# Design review: a helical minibinder against ribosomal protein L29

The starting design was an 86-residue minibinder with three helices, set against the helices of bacterial 50S ribosomal protein L29. Every structure and binding verdict here was computed rather than measured.

Target sequence: MTKYERALLLGLAEEVILHLRTRLAEIENLHPRESALGIATFQQRLRNIEALLDCVKRDGERAV

Starting binder: SEEEEEEESEEELEERLERFFNTGNKLIDLVLELIRAAAEGDREAVEDLLDQVGDALEEFAEATEYDVDEPTNYLSEFKKLLKARS

Backbone model:
Amino acid sequence: MTKYERALLLGLAEEVILHLRTRLAEIENLHPRESALGIATFQQRLRNIEALLDCVKRDGERAV
Amino acid sequence: SEEEEEEESEEELEERLERFFNTGNKLIDLVLELIRAAAEGDREAVEDLLDQVGDALEEFAEATEYDVDEPTNYLSEFKKLLKARS
Repeated sequence: MTKYERALLLGLAEEVILHLRTRLAEIENLHPRESALGIATFQQRLRNIEALLDCVKRDGERAV
Repeated sequence: SEEEEEEESEEELEERLERFFNTGNKLIDLVLELIRAAAEGDREAVEDLLDQVGDALEEFAEATEYDVDEPTNYLSEFKKLLKARS
């Protein structure tokens, strides 16, 4: 894949993750008790992906 | 009386939330695989995962009643880019 294509793909990943984060925040507001069991793991997974994206972006910067 | 709750009980709400987390976790799994395939430059894996992400987005929308237009449009544009380049 080209560097440009890779950057666009990471943008897709970010868009999906932002969508999930937004929906999670809505569920926490509407149903805080009912959602509590699923939230902690889901939030940790989102944080893990965001950290992975940072790592991948740094590799792209080093491609010079 | 005013909130049309005849069929949406606490049990139904809990089932909807379970569907949200199940389908959302599937999306997370696929996104993780997609990021790793992109980092490795594995174009075939990326193309297969894009199809799977599309299917998982549809499952999420059906299960949760949330639309997925924004990520679906992004996915469609990216697939067109890959097709034009190959």

Helix 1 supplied most of the interface, laying Phe20, Phe21, Ile28, Val31 and Ile35 along a largely hydrophobic target surface, while its Asn25 and Asp29 held target Arg45. Helix 2 paired Arg43 with target Glu5, and helix 3 covered target Leu8, Leu9 and Leu12. This design was the first template, meaning the best design so far, on which each mutant was built and against which it was judged.

## Asp69Ser

The first mutant modeled was Asp69Ser, and it appeared to leave binding unaffected. Neither side chain at this helix 3 position made steady contact with the target. Binder Val68 picked up target His19 without evident benefit, and the template was kept.

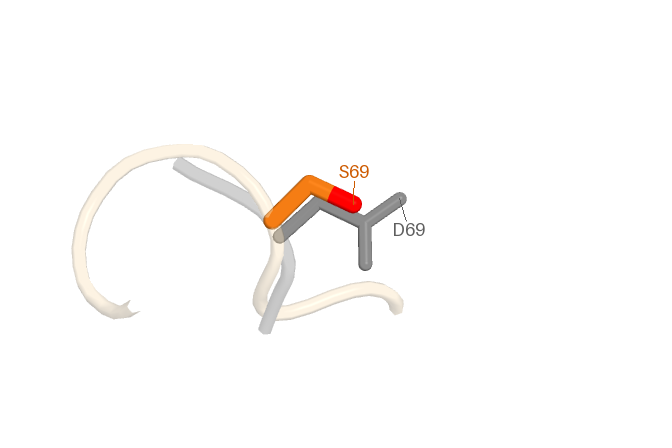
Asp69Ser, with the old side chain gray and the new one orange; target residues, blue in close-ups, are too distant to appear here. These views use one predicted model apiece and draw its polar contacts as dashes; a bond that most other predictions lack is treated as absent in the text.

## Phe20Ile

The modeled complex suggested that Phe20Ile did not appreciably change binding, so the template stood. In helix 1, phenylalanine had touched target Arg23, Leu24 and Ile27, whereas isoleucine reached only Ile27. The ring's extra reach seemed dispensable.

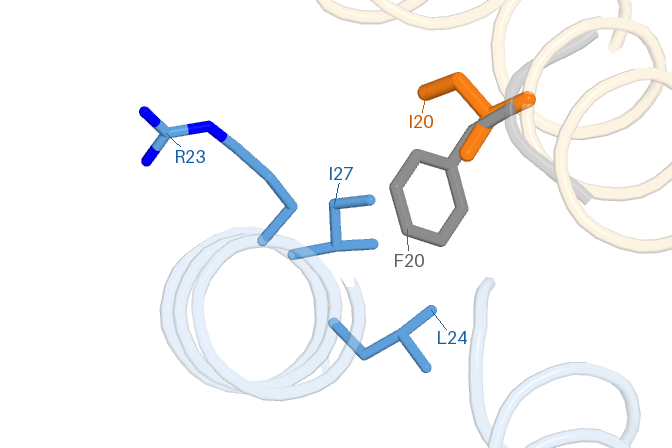
Phe20Ile beside target Arg23, Leu24 and Ile27.

## Phe20Arg

Introducing Phe20Arg decreased predicted affinity, and the mutation was dropped. Like isoleucine, arginine kept only target Ile27, and both mutants lost binder Asp67's backbone hydrogen bond to target His19. The difference therefore probably lay in placing a positive charge at a hydrophobic patch near target Arg23.

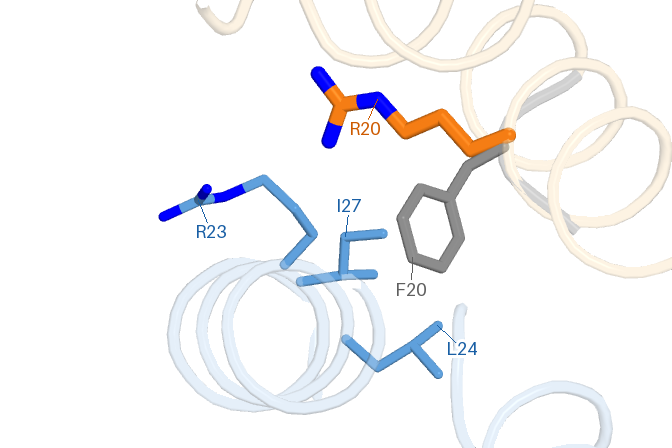
Phe20Arg with target Arg23, Leu24 and Ile27.

## Arg36Val

When Arg36Val was modeled, binding appeared about the same. This helix 1 arginine had only grazed target Leu52, and valine made no steady contact, consistent with a peripheral position. The template did not change.

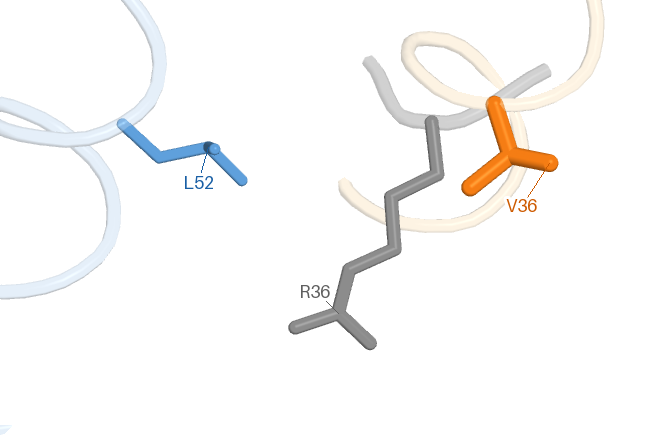
Arg36Val near target Leu52.

## Arg43Lys and Glu70Tyr

The predicted complex indicated that Arg43Lys with Glu70Tyr loosened binding. In helix 2, Lys43 lost the salt bridge to target Glu5. In helix 3, Tyr70 lay against target His19, whereas glutamate had sat near target Glu15. Helix 1 also lost contacts with target Glu34 and Ser35. Neither mutation could be blamed alone, and both were dropped.

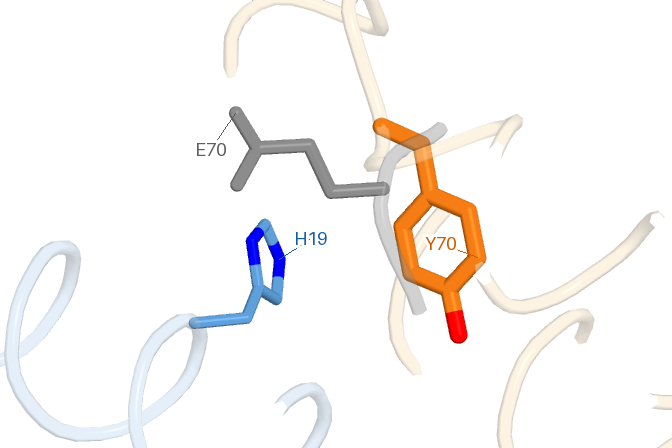
Glu70Tyr and target His19, with the old binder laid onto the new pose.

## Glu70Gln

Introducing Glu70Gln left predicted affinity essentially unchanged. Glutamine removed the negative charge close to target Glu15 and only brushed that residue, suggesting that the repulsion had cost little. The template retained Glu70.

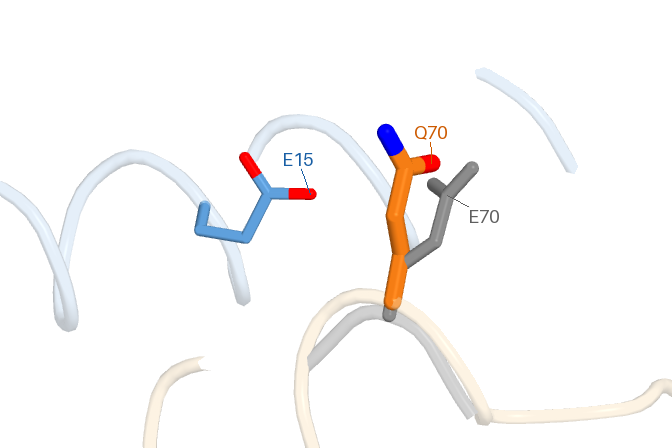
Glu70Gln next to target Glu15.

## Gly24Arg

Gly24Arg was modeled next and appeared to impair binding severely. Glycine had sat in the binding face of helix 1, just touching target Leu20 and Phe42. The mutant could not be placed reliably, so its contacts were unknown, but there was probably no room for a long, charged side chain. It was discarded.

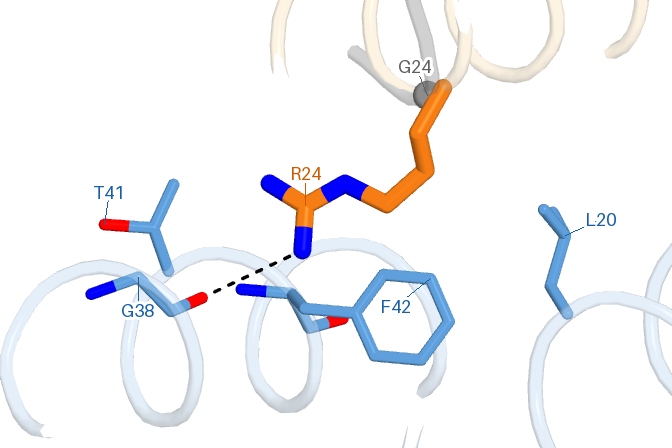
Gly24Arg among target Leu20, Gly38, Thr41 and Phe42.

## Leu32Thr

The modeled complex suggested that Leu32Thr tightened binding. Leucine in helix 1 had rested on target Ile49, while threonine only skimmed Ile49 and Leu52, and binder Ile35 gained contact with Ile49. The smaller side chain may have let its neighbor settle in, although contacts were lost earlier in the helix. This mutant became the template.

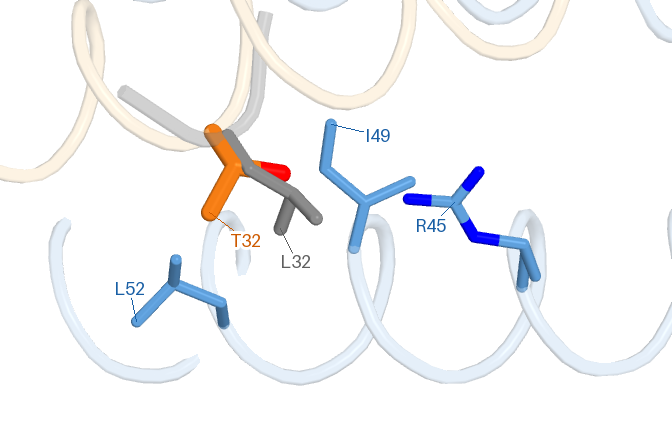
Leu32Thr with target Arg45, Ile49 and Leu52.

## Leu27His and Leu75Val

Introducing Leu27His and Leu75Val together sharply decreased predicted affinity, and neither was kept. His27 in helix 1 still met target Leu20, and Val75 in helix 3 still met target Leu12, though binder Asp67 lost a salt bridge to target Arg23. These contacts hardly explained so large a drop. A polar ring against leucine, looser packing by valine, or both may have contributed.

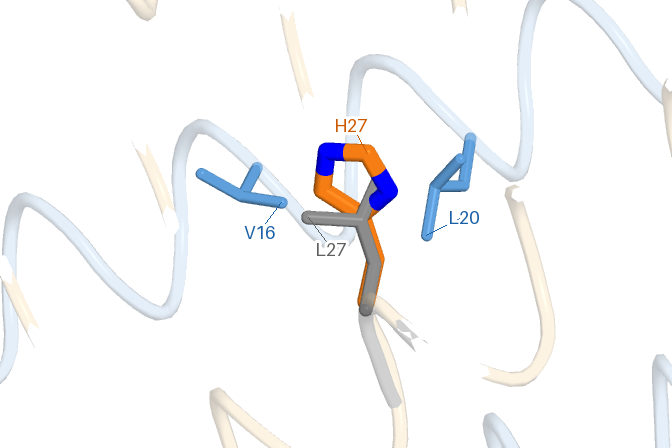
Leu27His beside target Val16 and Leu20.

## Arg43Glu

As modeled, Arg43Glu appeared to enhance binding. The helix 2 residue gave up its salt bridge with target Glu5, instead lying against target Met1 and hydrogen bonding to its backbone. That hold on the target's N-terminus apparently outweighed having a like charge near Glu5. The mutation joined Leu32Thr in the template.

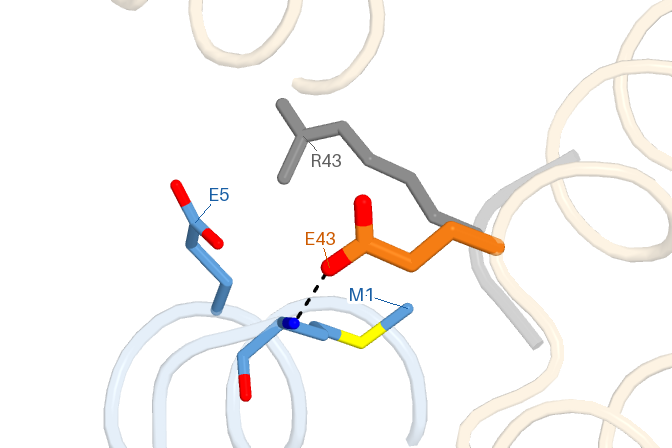
Arg43Glu with target Met1 and Glu5.

## Glu5Leu and Glu77Asp

The prediction suggested that binder mutations Glu5Leu and Glu77Asp together tightened binding. Neither position, in the N-terminal loop and helix 3 respectively, touched the target steadily before or after. Binder Val68 gained target His19, but that had also happened with the neutral Asp69Ser, so the contacts left the gain unexplained. Both mutations entered the template, their separate effects unknown.

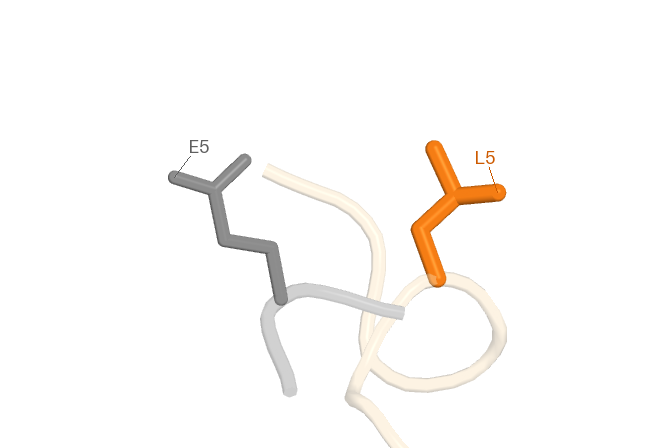
Binder Glu5Leu, with the old binder laid onto the new pose and no target residue near enough to draw.

## Ile35Leu

Introducing Ile35Leu lowered predicted affinity. From helix 1, isoleucine had reached target Leu10, Ala13, Ile49, Leu52, Leu53 and Val56, of which leucine kept only Ala13, Leu52 and Leu53. Since the two are equal in size, this pocket seemed to prefer isoleucine's branching. Ile35 stayed.

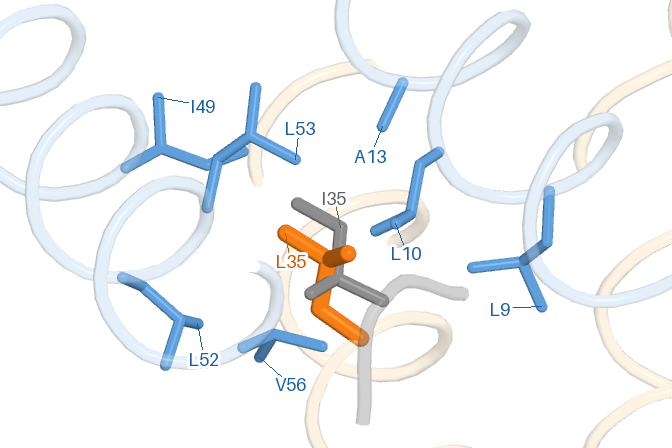
Ile35Leu among target Leu9, Leu10, Ala13, Ile49, Leu52, Leu53 and Val56.

## Arg16Tyr

In the model, Arg16Tyr appeared to leave binding much as it was. This helix 1 position exchanged a hydrogen bond to target His31 for packing against target Ile27, perhaps an even trade. It was not carried forward.

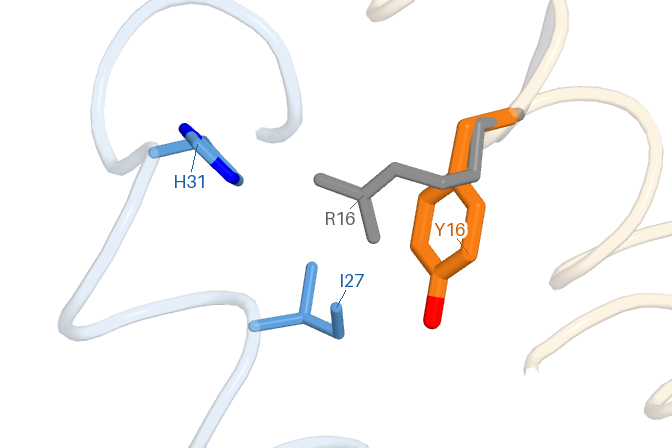
Arg16Tyr near target Ile27 and His31.

## Ala38Val

The modeled complex pointed to looser binding with Ala38Val. Alanine in helix 1 had touched target Leu9, and valine added target Leu10 and Arg6, including a backbone hydrogen bond to the latter. However, binder Leu34 lost target Leu9 and binder Ile35 lost target Leu10, so the added bulk may have displaced its neighbors. The template kept alanine.

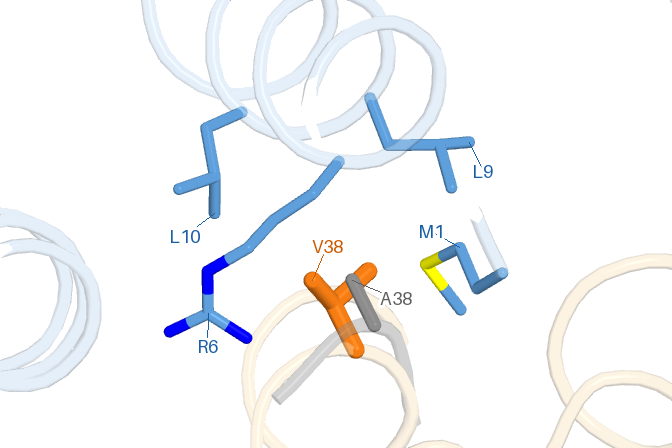
Ala38Val with target Met1, Arg6, Leu9 and Leu10.

## Leu81Ala

Introducing Leu81Ala reduced computed affinity, and it was set aside. Leucine in helix 3 had lightly touched target Leu8, while alanine met target Tyr4. Farther away, binder Val31 lost target Ile17 and binder Ile35 lost target Leu10, hinting that the shorter side chain altered how the binder sat.

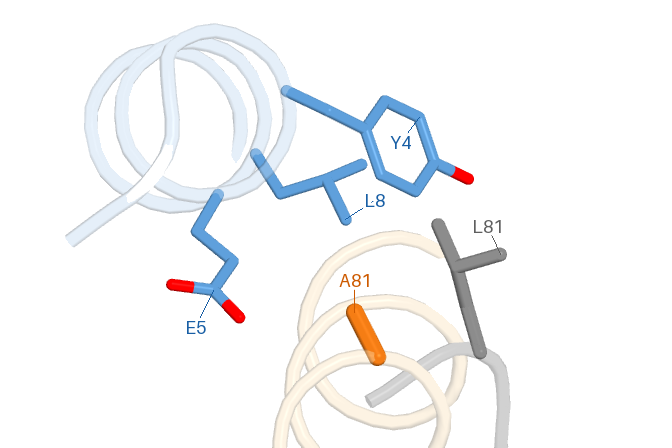
Leu81Ala beside target Tyr4, Glu5 and Leu8.

## Ile35Lys

When modeled, Ile35Lys appeared to impair binding greatly, and no dependable pose emerged. Lysine would have put a charge into the hydrophobic pocket that isoleucine filled, a likely reason it fared so much worse than the template. It was rejected.

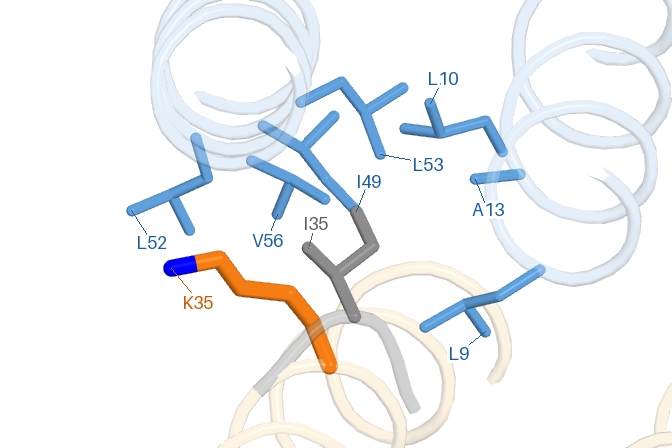
Ile35Lys among target Leu9, Leu10, Ala13, Ile49, Leu52, Leu53 and Val56.

## The final design

The best design carried Glu5Leu, Leu32Thr, Arg43Glu and Glu77Asp. It was predicted to bind far better than the start, with a confidently modeled interface.

Final binder: SEEELEEESEEELEERLERFFNTGNKLIDLVTELIRAAAEGDEEAVEDLLDQVGDALEEFAEATEYDVDEPTNYLSDFKKLLKARS

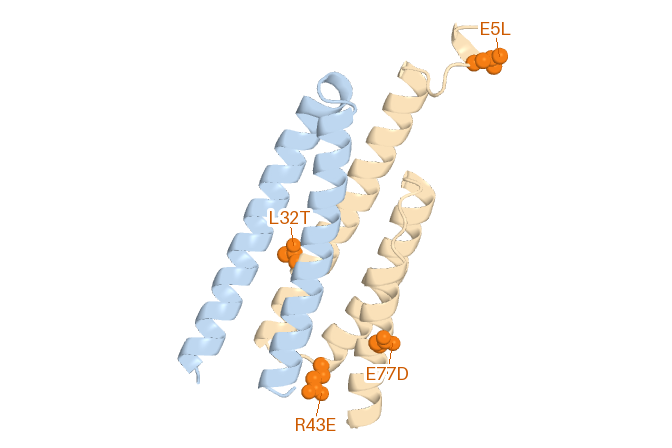
The final complex, with the target pale blue, the binder pale orange and side chains that differ from the start as orange spheres.

## What this target wants

The predictions favored a hydrophobic face on helix 1, with Phe21 and Ile28 around target Phe42, Val31 against target Val16 and Ile17, and isoleucine at 35 in the pocket by target Ala13 and Leu53. Binder Tyr74, Leu75 and Phe78 extended that face, and Asn25 and Asp29 engaged target Arg45, though none of these five was varied alone. Small residues were preferred at binder positions 24, 32 and 38 (glycine, threonine and alanine), along with glutamate at 43 for target Met1 and leucine at 81. Binder position 20 accepted phenylalanine or isoleucine.

The predictions disfavored positive charge at binder positions 20, 24 and 35, extra bulk at 38, and the pairing of His27 with Val75 or Lys43 with Tyr70. Overall, they seemed to reward side chains that fitted the surface more than those that simply added contacts.